The target was a bacterial RapZ C-terminal domain-containing protein: MTELVIDLFSFGYQKSGIPEDETDNNGGFVFDCRFLPNPGREPEYADLTGKDAEVISYLEKYSQVKEFLEAAKKIVDLAIENYLERGFAHLMISFGCTGGQHRSVYCAEHMRRYLAEKPITVKLHHTELERGQP

The starting minibinder was: GSIADVLVDLLEELALEEGLTVEIEELKVGKNTLLVISIKFGNNLFVIVIGPDDEEDDLTEEDVKQYYEYAKKAVKKLR

A model of the two together, with the target as the first chain:
């Protein structure tokens, strides 16, 4: 039984920046989500996040969002397979967008759901959403 | 060249100084081409996937600094 833990982040390039990897097993992915359609330009989404149904529906209308996530899953799957075979304990995955509120949050939530089916532990961190909480 | 070329050059210099391998690949996502930069050292792998360089979400000099510092910290942990 393998004990691979994935720390999965969303962040804002203009906010917290790329999260630091605080583990002994340095390895990770940084996915730049800024090329994806940006709901943050629309007033009706300004106070919502990538966890809200309205933002999810907005992003899922675009085939390039689905295609990006399919590509990201393939890349991540190869790393997980390698890490499990070698007995590595930790992998860091980060999704970034400008503000860390919509696109990166959506992508990280999607990846978390995908990874939930695997024999691994996923710890999800929405960096910019969590900065506003004590 | 482009800002992405600057980032690649910096990461290649870092890797050369440390005896590491950098691989640069393109990844097509629909009509977009993403840049995949992989740095391998020991048992560790860092992968940076950068979106296409366009006017609204162009890679900036601040982003290059963030990626470079991220890579440099990771390399230091090997020591």
């Amino acid at each position: 039984m393998t004990e691979l833990v994935i720390d999965l982040f969303s962040f804002g390039y203009q906010k917290s920046g790329i999260p630091e990897d605080e583990t002994d097993n340095n390895g990770g992915f940084v996915f730049d989500c800024r090329f994806l359609p940006n709901p943050g330009r629309e007033p009706e989404y300004a106070d919502l996040t990538g966890k809200d149904a309205e933002v999810i529906s907005y992003l899922e209308k675009y085939s390039q969002v689905k295609e990006f996530l399919e590509a990201a899953k393939k890349i991540v799957d190869l790393a997980i397979e390698n890490y499990l075979e070698r007995g590595f304990a930790h992998l860091m995955i980060s999704f970034g967008c400008t503000g860390g509120q919509h696109r990166s949050v959506y992508c990280a939530e999607h990846m978390r759901r995908y990874l939930a089916e695997k024999p691994i532990t996923v710890k999800l961190h929405h960096t910019e959403l969590e900065r506003g909480q004590p | 060249g482009s800002i992405a070329d600057v980032l690649v050059d910096l990461l290649e210099e870092l890797a050369l100084e440390e005896g590491l391998t950098v691989e640069i690949e393109e990844l097509k996502v629909g009509k977009n081409t993403l840049l995949v930069i992989s740095i391998k050292f020991g048992n560790n792998l860092f992968v940076i996937v950068i979106g296409p360089d366009d006017e609204e979400d162009d890679l900036t000099e601040e982003d290059v600094k963030q990626y470079y510092e991220y890579a440099k910290k990771a390399v230091k942990k090997l020591r």

All structures and outcomes here were computed rather than measured, and real binding may differ.

The first design combined G30Y and N32G. Binder Gly30 had made a backbone hydrogen bond to target Glu67, and binder Asn32 had rested against target Phe35. For this variant, predicted affinity declined sharply. No reliable complex emerged, so neither replacement could be blamed individually.

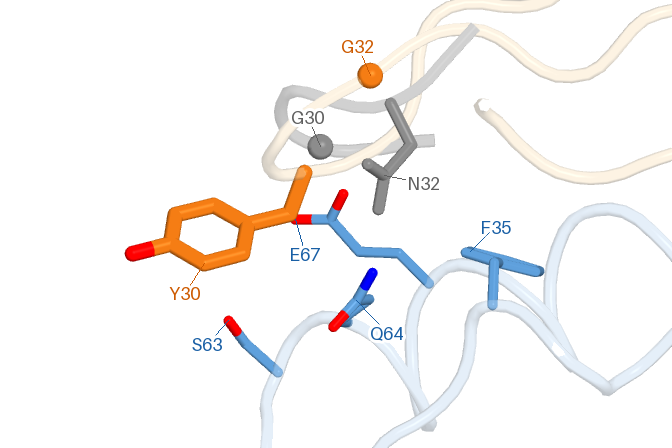
G30Y and N32G near target Phe35 and Glu67, with old side chains gray, new ones orange and target residues blue. Each close-up shows one of several predicted models, with close polar atoms joined by dashes; the text counts only contacts that most of the models share.

A74Q and K77L changed the binder's second helix, where Ala74 had no persistent contact and Lys77 touched target Asn26 and hydrogen-bonded to the target's Asp21 backbone. All told, the variant was predicted to bind about as before, and was not kept. Both new side chains only grazed the target loop around Asp21, while binder Tyr67 gained a hydrogen bond to target Asp32, perhaps offsetting the loss.

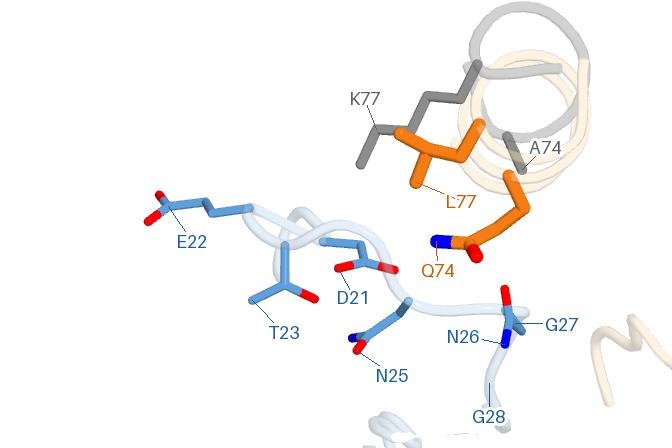
K77L and A74Q beside target Asp21, Thr23, Asn25 and Gly27.

Next came V29I and I50V. Binder Val29 had lain against target Glu67 and Phe68, while binder Ile50 just brushed target Asp32. The pair was predicted to enhance affinity over the start, and became the best design so far. Binder Ile29 additionally reached target Phe35 and Gln64, whereas binder Val50 remained marginal. Fuller packing against the aromatic rings is a plausible explanation, though the replacements were not separated.

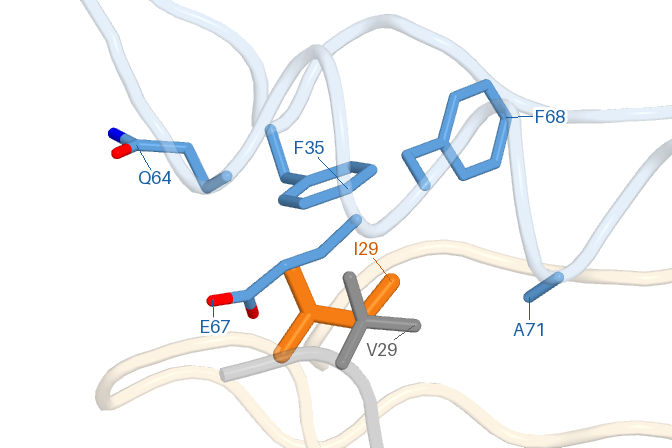
V29I among target Phe35, Gln64, Glu67 and Phe68.

I29F and G30R replaced that isoleucine and the adjacent glycine bonded to target Glu67. Modelled affinity fell far below the best design so far. Binder Arg30 formed a salt bridge with target Glu67 and a hydrogen bond to target Ser63, but binder Phe29 missed target Gln64, and binder Leu27 left target Ala71. The added bulk may have unseated the first strand.

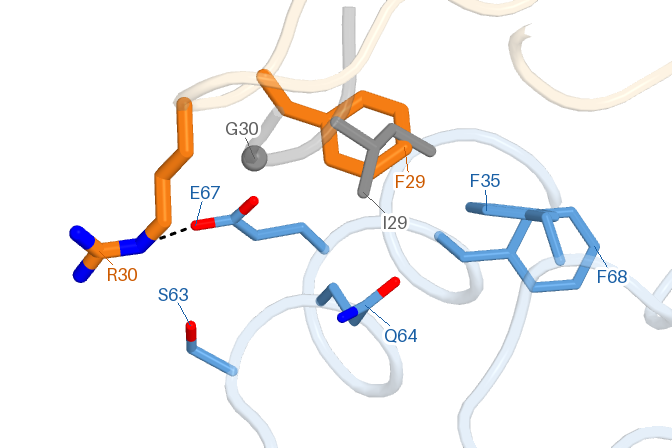
I29F and G30R with target Phe35, Ser63, Glu67 and Phe68.

L34E and Y70F altered binder Leu34, which touched target Phe35 and Phe68, and binder Tyr70, which covered target Ile18, Val30 and Met92. The variant was expected to bind much more weakly, and had no dependable pose. Pressing a carboxylate against aromatic rings probably cost more than removing a hydroxyl.

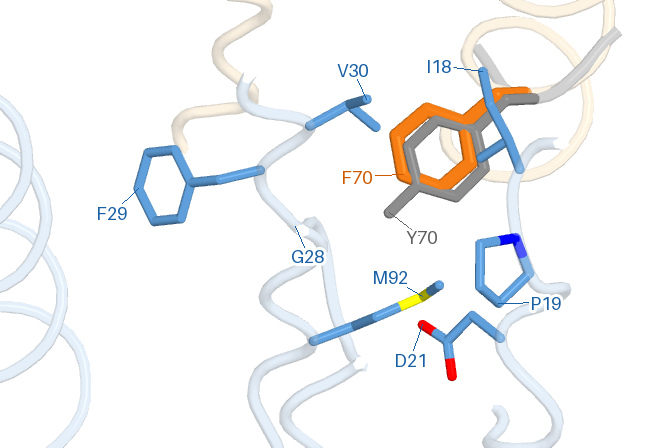
Y70F near target Ile18, Val30 and Met92.

N44F came with Y67I. Binder Asn44 had touched target Phe88; binder Tyr67 had hydrogen-bonded to target Tyr13 and nestled among target Tyr13, Ile18 and Val30. Compared with the best design so far, the pair greatly reduced predicted affinity. Binder Phe44 met target Tyr83 instead, and binder Ile67 scarcely reached target Ile18. Losing the tyrosine's reach and hydroxyl likely contributed.

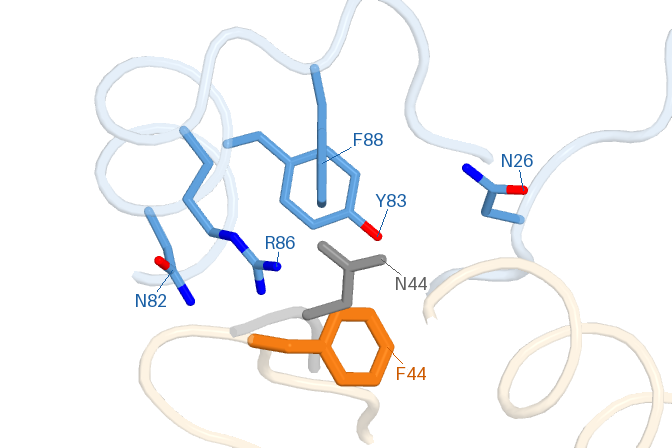
N44F beside target Tyr83, Arg86 and Phe88.

G30N and D63E changed the binder glycine bonded to target Glu67 and the binder aspartate salt-bridged to target Arg34. For this variant, computed affinity declined. Both interactions survived, and binder Glu63 also touched target Tyr13, but binder Lys73 lost its salt bridge to target Glu20. The local contacts did not explain the decline.

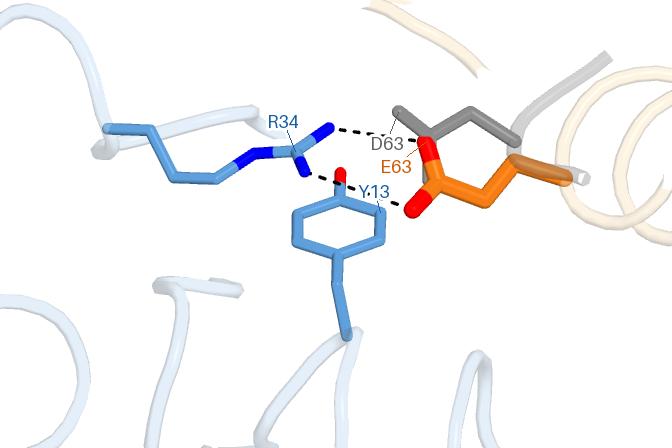
D63E with target Tyr13 and Arg34.

I29Q and V49R followed. Binder Ile29 had occupied the target patch around Phe35 and Phe68, while binder Val49 paired its backbone with target Val30 and Asp32 and leaned on target Phe31. Altogether, the variant was predicted to bind far more weakly, and could not be placed with confidence. Polar and charged groups presumably suited these greasy surfaces poorly.

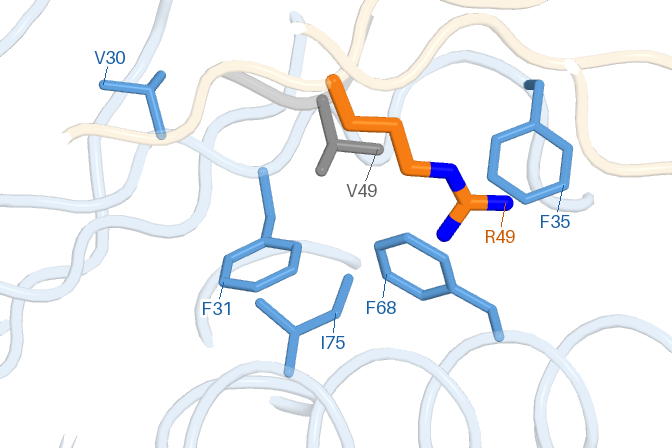
V49R, with the variant laid onto the earlier design's pose, near target Phe31, Phe35, Phe68 and Ile75.

I29L and K73R exchanged the same isoleucine and the binder lysine paired with target Glu20. They were predicted to reduce affinity. Binder Arg73 kept the salt bridge, but binder Leu29 lacked the contact with target Gln64, and binder Gly30 lost its bond to target Glu67. Isoleucine's branching close to the backbone may position the adjoining loop better.

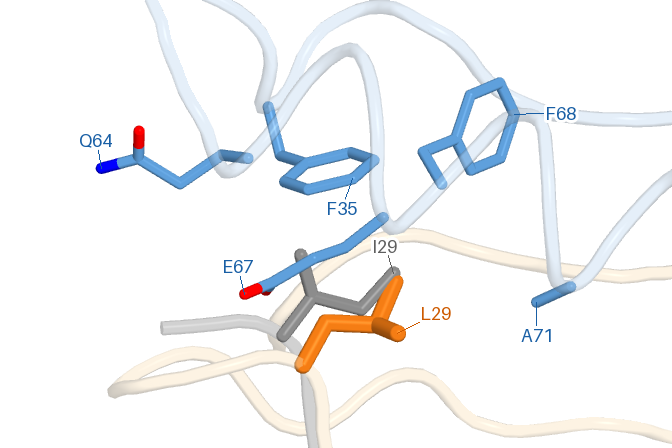
I29L among target Phe35, Gln64, Glu67 and Phe68.

D58V was then paired with Y70F. Binder Asp58 had made a backbone hydrogen bond to target Arg34, and binder Tyr70 covered target Ile18, Val30 and Met92. Predicted affinity held roughly steady, and neither replacement was retained. Binder Val58 made no lasting contact, while Phe70 preserved the tyrosine's packing. The hydroxyl thus seemed dispensable, pointing to L34E as the likelier cause of the earlier large loss.

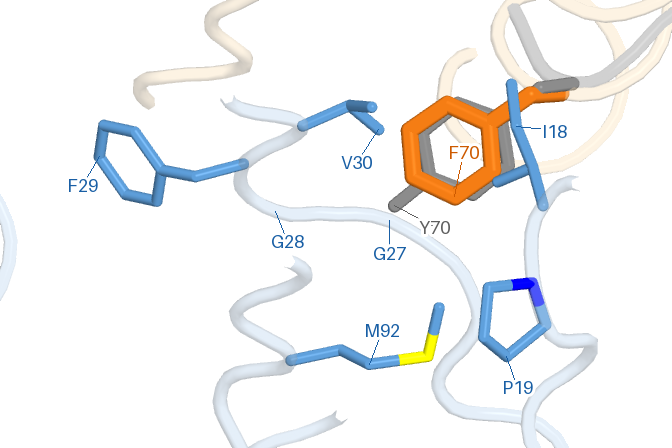
Y70F against target Ile18, Val30 and Met92.

L45Q and G51N flanked the binder's strand pairing. Binder Leu45 had only skimmed target Gly27 to Phe29 and Tyr83, and binder Gly51 made a backbone hydrogen bond to target Asp32. All told, this variant was predicted to bind more strongly, and was carried forward. Binder Gln45 paired backbones with target Gly28, and binder Asn51 took over from Pro52 against target Phe35. Firmer strand pairing may have outweighed the contacts lost.

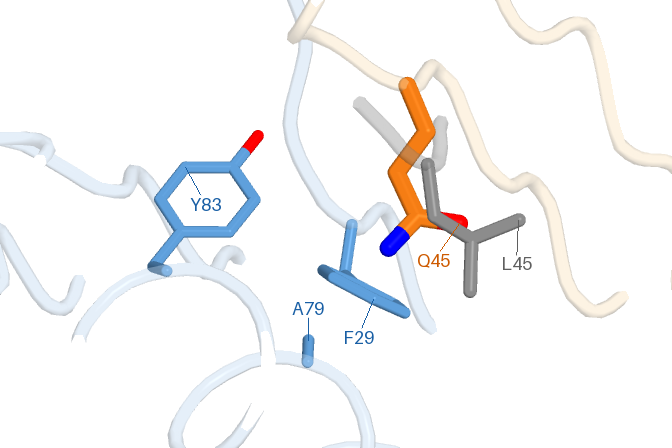
L45Q near target Phe29, Ala79 and Tyr83.

N32H and V75I replaced binder Asn32, lying on target Phe35, and binder Val75, which had no regular target contact. Against the best design so far, they enhanced predicted affinity, and both were kept. Binder His32 stayed on target Phe35, binder Ile75 remained uninvolved, and binder Asp58 engaged target Arg34. An imidazole may pack better against phenylalanine, although an effect within the binder's fold is also possible.

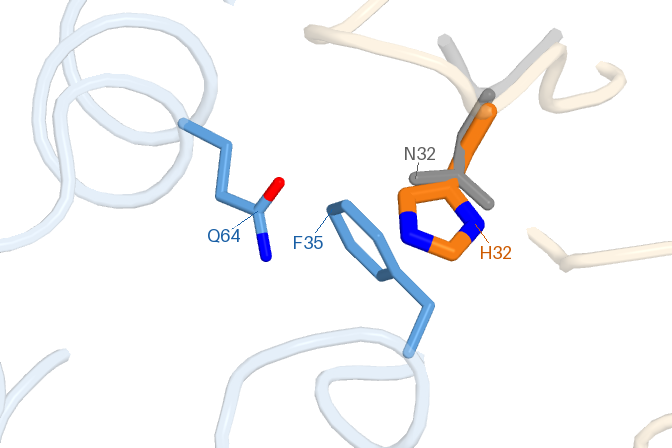
N32H beside target Phe35 and Gln64.

N43Q accompanied Q45W. Binder Asn43 had hydrogen-bonded to target Arg86 and touched target Phe88; binder Gln45 paired with target Gly28 and now touched target Phe29. For this variant, modelled affinity declined. Binder Trp45 kept those contacts and added target Leu78, Ala79 and Tyr83, but binder Gln43 merely leaned on target Arg86. The extra surface apparently did not repay the lost interactions or the cost of fitting an indole.

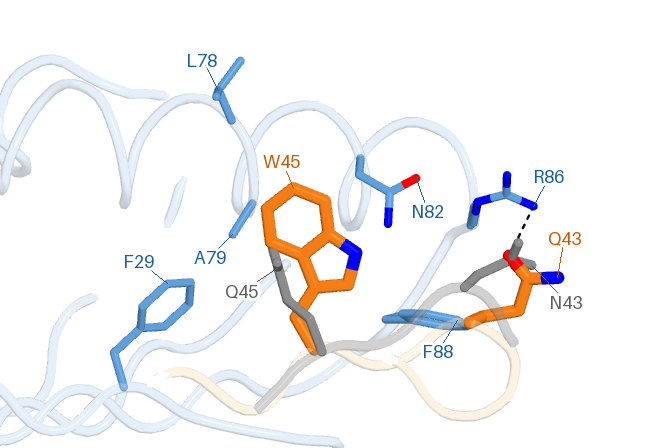
Q45W and N43Q among target Phe29, Leu78, Ala79, Arg86 and Phe88.

I48L and A74M changed binder Ile48, which grazed target Val30, and binder Ala74, which had no stable partner. This variant was expected to bind more strongly, and became the best design so far. Binder Leu48 settled onto target Val30, and binder Met74 reached target Asp21 and Gly27. Either or both may have helped by filling gaps.

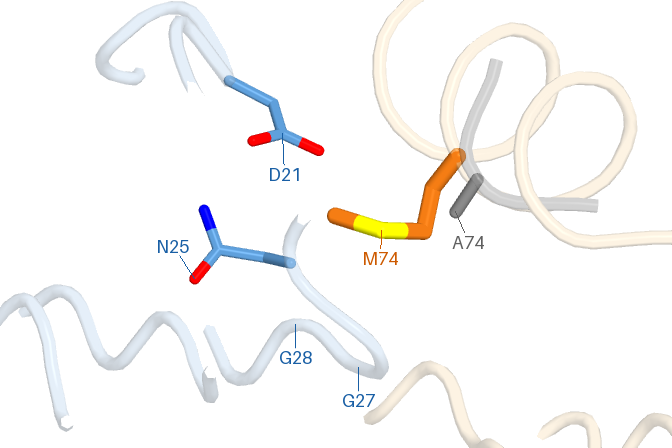
A74M near target Asp21 and Gly27.

L48K and D63T replaced the binder leucine on target Val30 and the binder aspartate that touched target Tyr13 and salt-bridged to target Arg34. They were predicted to reduce affinity severely, leaving no trustworthy pose. Burying lysine and removing the acid could each have been costly.

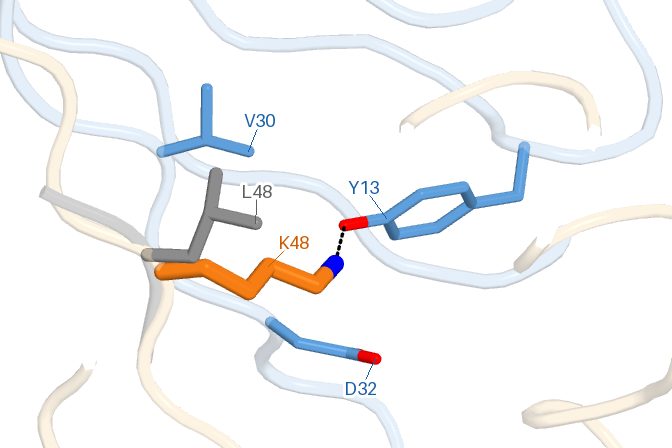
L48K with target Tyr13, Val30 and Asp32.

I29W came with Q66V. Binder Ile29 had contacted target Phe35, Gln64, Glu67 and Phe68, while binder Gln66 lay against target Ile18 and hydrogen-bonded to its backbone. Computed affinity dropped steeply. Binder Trp29 traded target Phe35 and Gln64 for Ala71, and binder Val66 kept only the packing. Binder Gly30 and His32 also lost target Glu67 and Phe35, respectively, suggesting that the large ring displaced their loop.

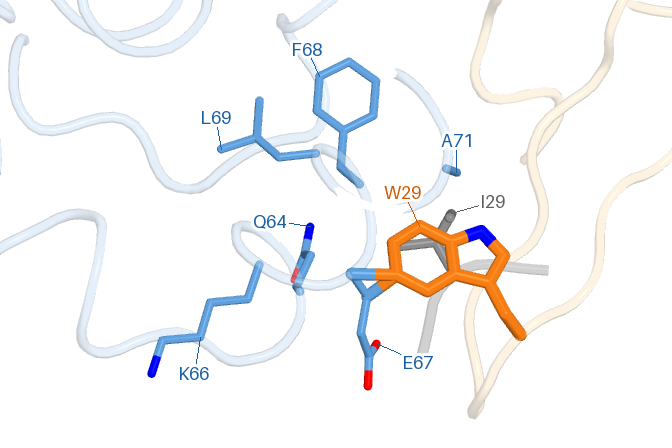
I29W, with the old binder laid onto the new pose, near target Glu67, Phe68 and Ala71.

P52A and D57E altered binder loop residues that by then had no consistent target contacts. Overall, the variant was predicted to bind more weakly. Neither new residue engaged the target, and contacts elsewhere shifted both ways, including loss of binder Asp58's hydrogen bond to target Arg34. The cause remained unclear.

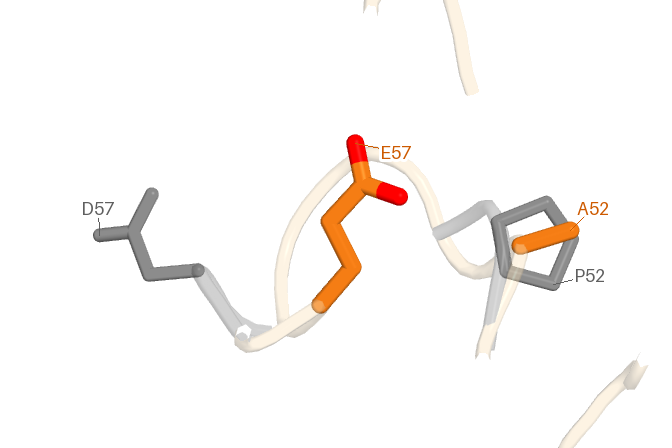
D57E and P52A, with the old binder laid onto the new pose and no target residue close enough to draw.

I24V and D57E likewise changed binder residues without persistent target contacts. Compared with the best design so far, they reduced predicted affinity. Binder Val24 stayed clear, while binder Glu57 touched target Arg34 and hydrogen-bonded to target Thr98. Despite other gains, binder Asp58 lost target Arg34 and binder Asp63 lost target Tyr13, perhaps an unfavorable exchange.

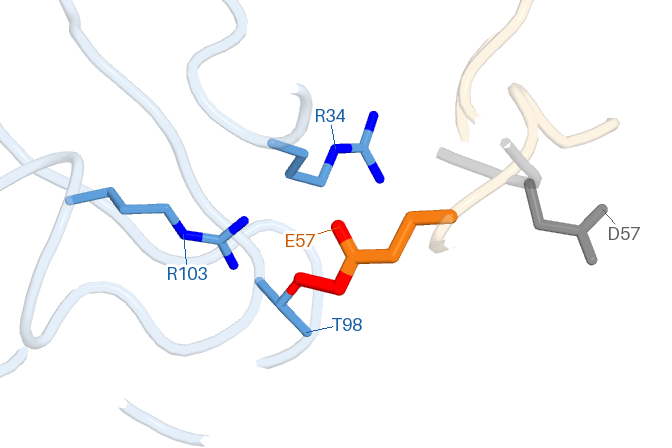
D57E beside target Arg34, Thr98 and Arg103.

The best design overall carried V29I, N32H, L45Q, I48L, I50V, G51N, A74M and V75I. It had a confidently modelled interface and was predicted to bind far better than the start: GSIADVLVDLLEELALEEGLTVEIEELKIGKHTLLVISIKFGNNQFVLVVNPDDEEDDLTEEDVKQYYEYAKKMIKKLR

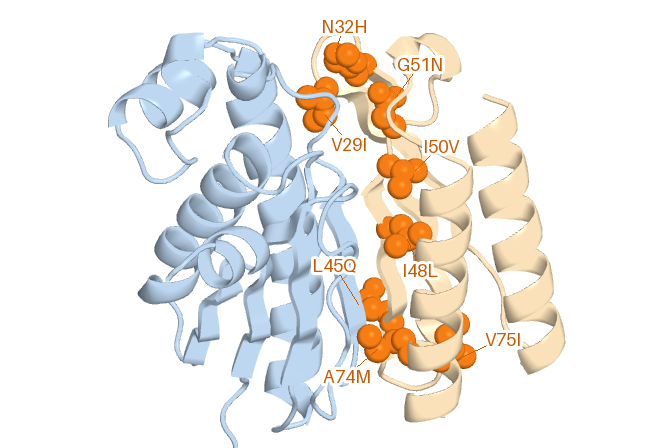
The whole final complex, with the target pale blue, the binder pale orange and side chains that differ from the start as orange spheres.

For this target, the predictions favored a binder strand whose Gln45, Val47 and Val49 paired backbones with target Gly28, Val30 and Asp32, with nonpolar side chains at binder positions 47 to 49. The target patch around Phe35 and Phe68 was best served by binder Ile29, His32 and Leu34, with binder Gly30 bonded to target Glu67 and binder Asn51 against target Phe35.

Along the binder's second helix, they favored Asp63 facing target Arg34, and binder Gln66 and Tyr67 hydrogen-bonding to target Ile18 and Tyr13. Binder position 70 accepted tyrosine or phenylalanine over target Val30, while binder Lys73 met target Glu20 and binder Met74 reached target Asp21 and Gly27.

Since replacements came in pairs, individual preferences remain inferences. Still, the predictions argued against charges at binder positions 34, 48 and 49, aromatic, polar or leucine substitutes for binder Ile29, and replacing binder Gly30, Asp63 or Tyr67. New contacts were often no advantage when established ones were lost.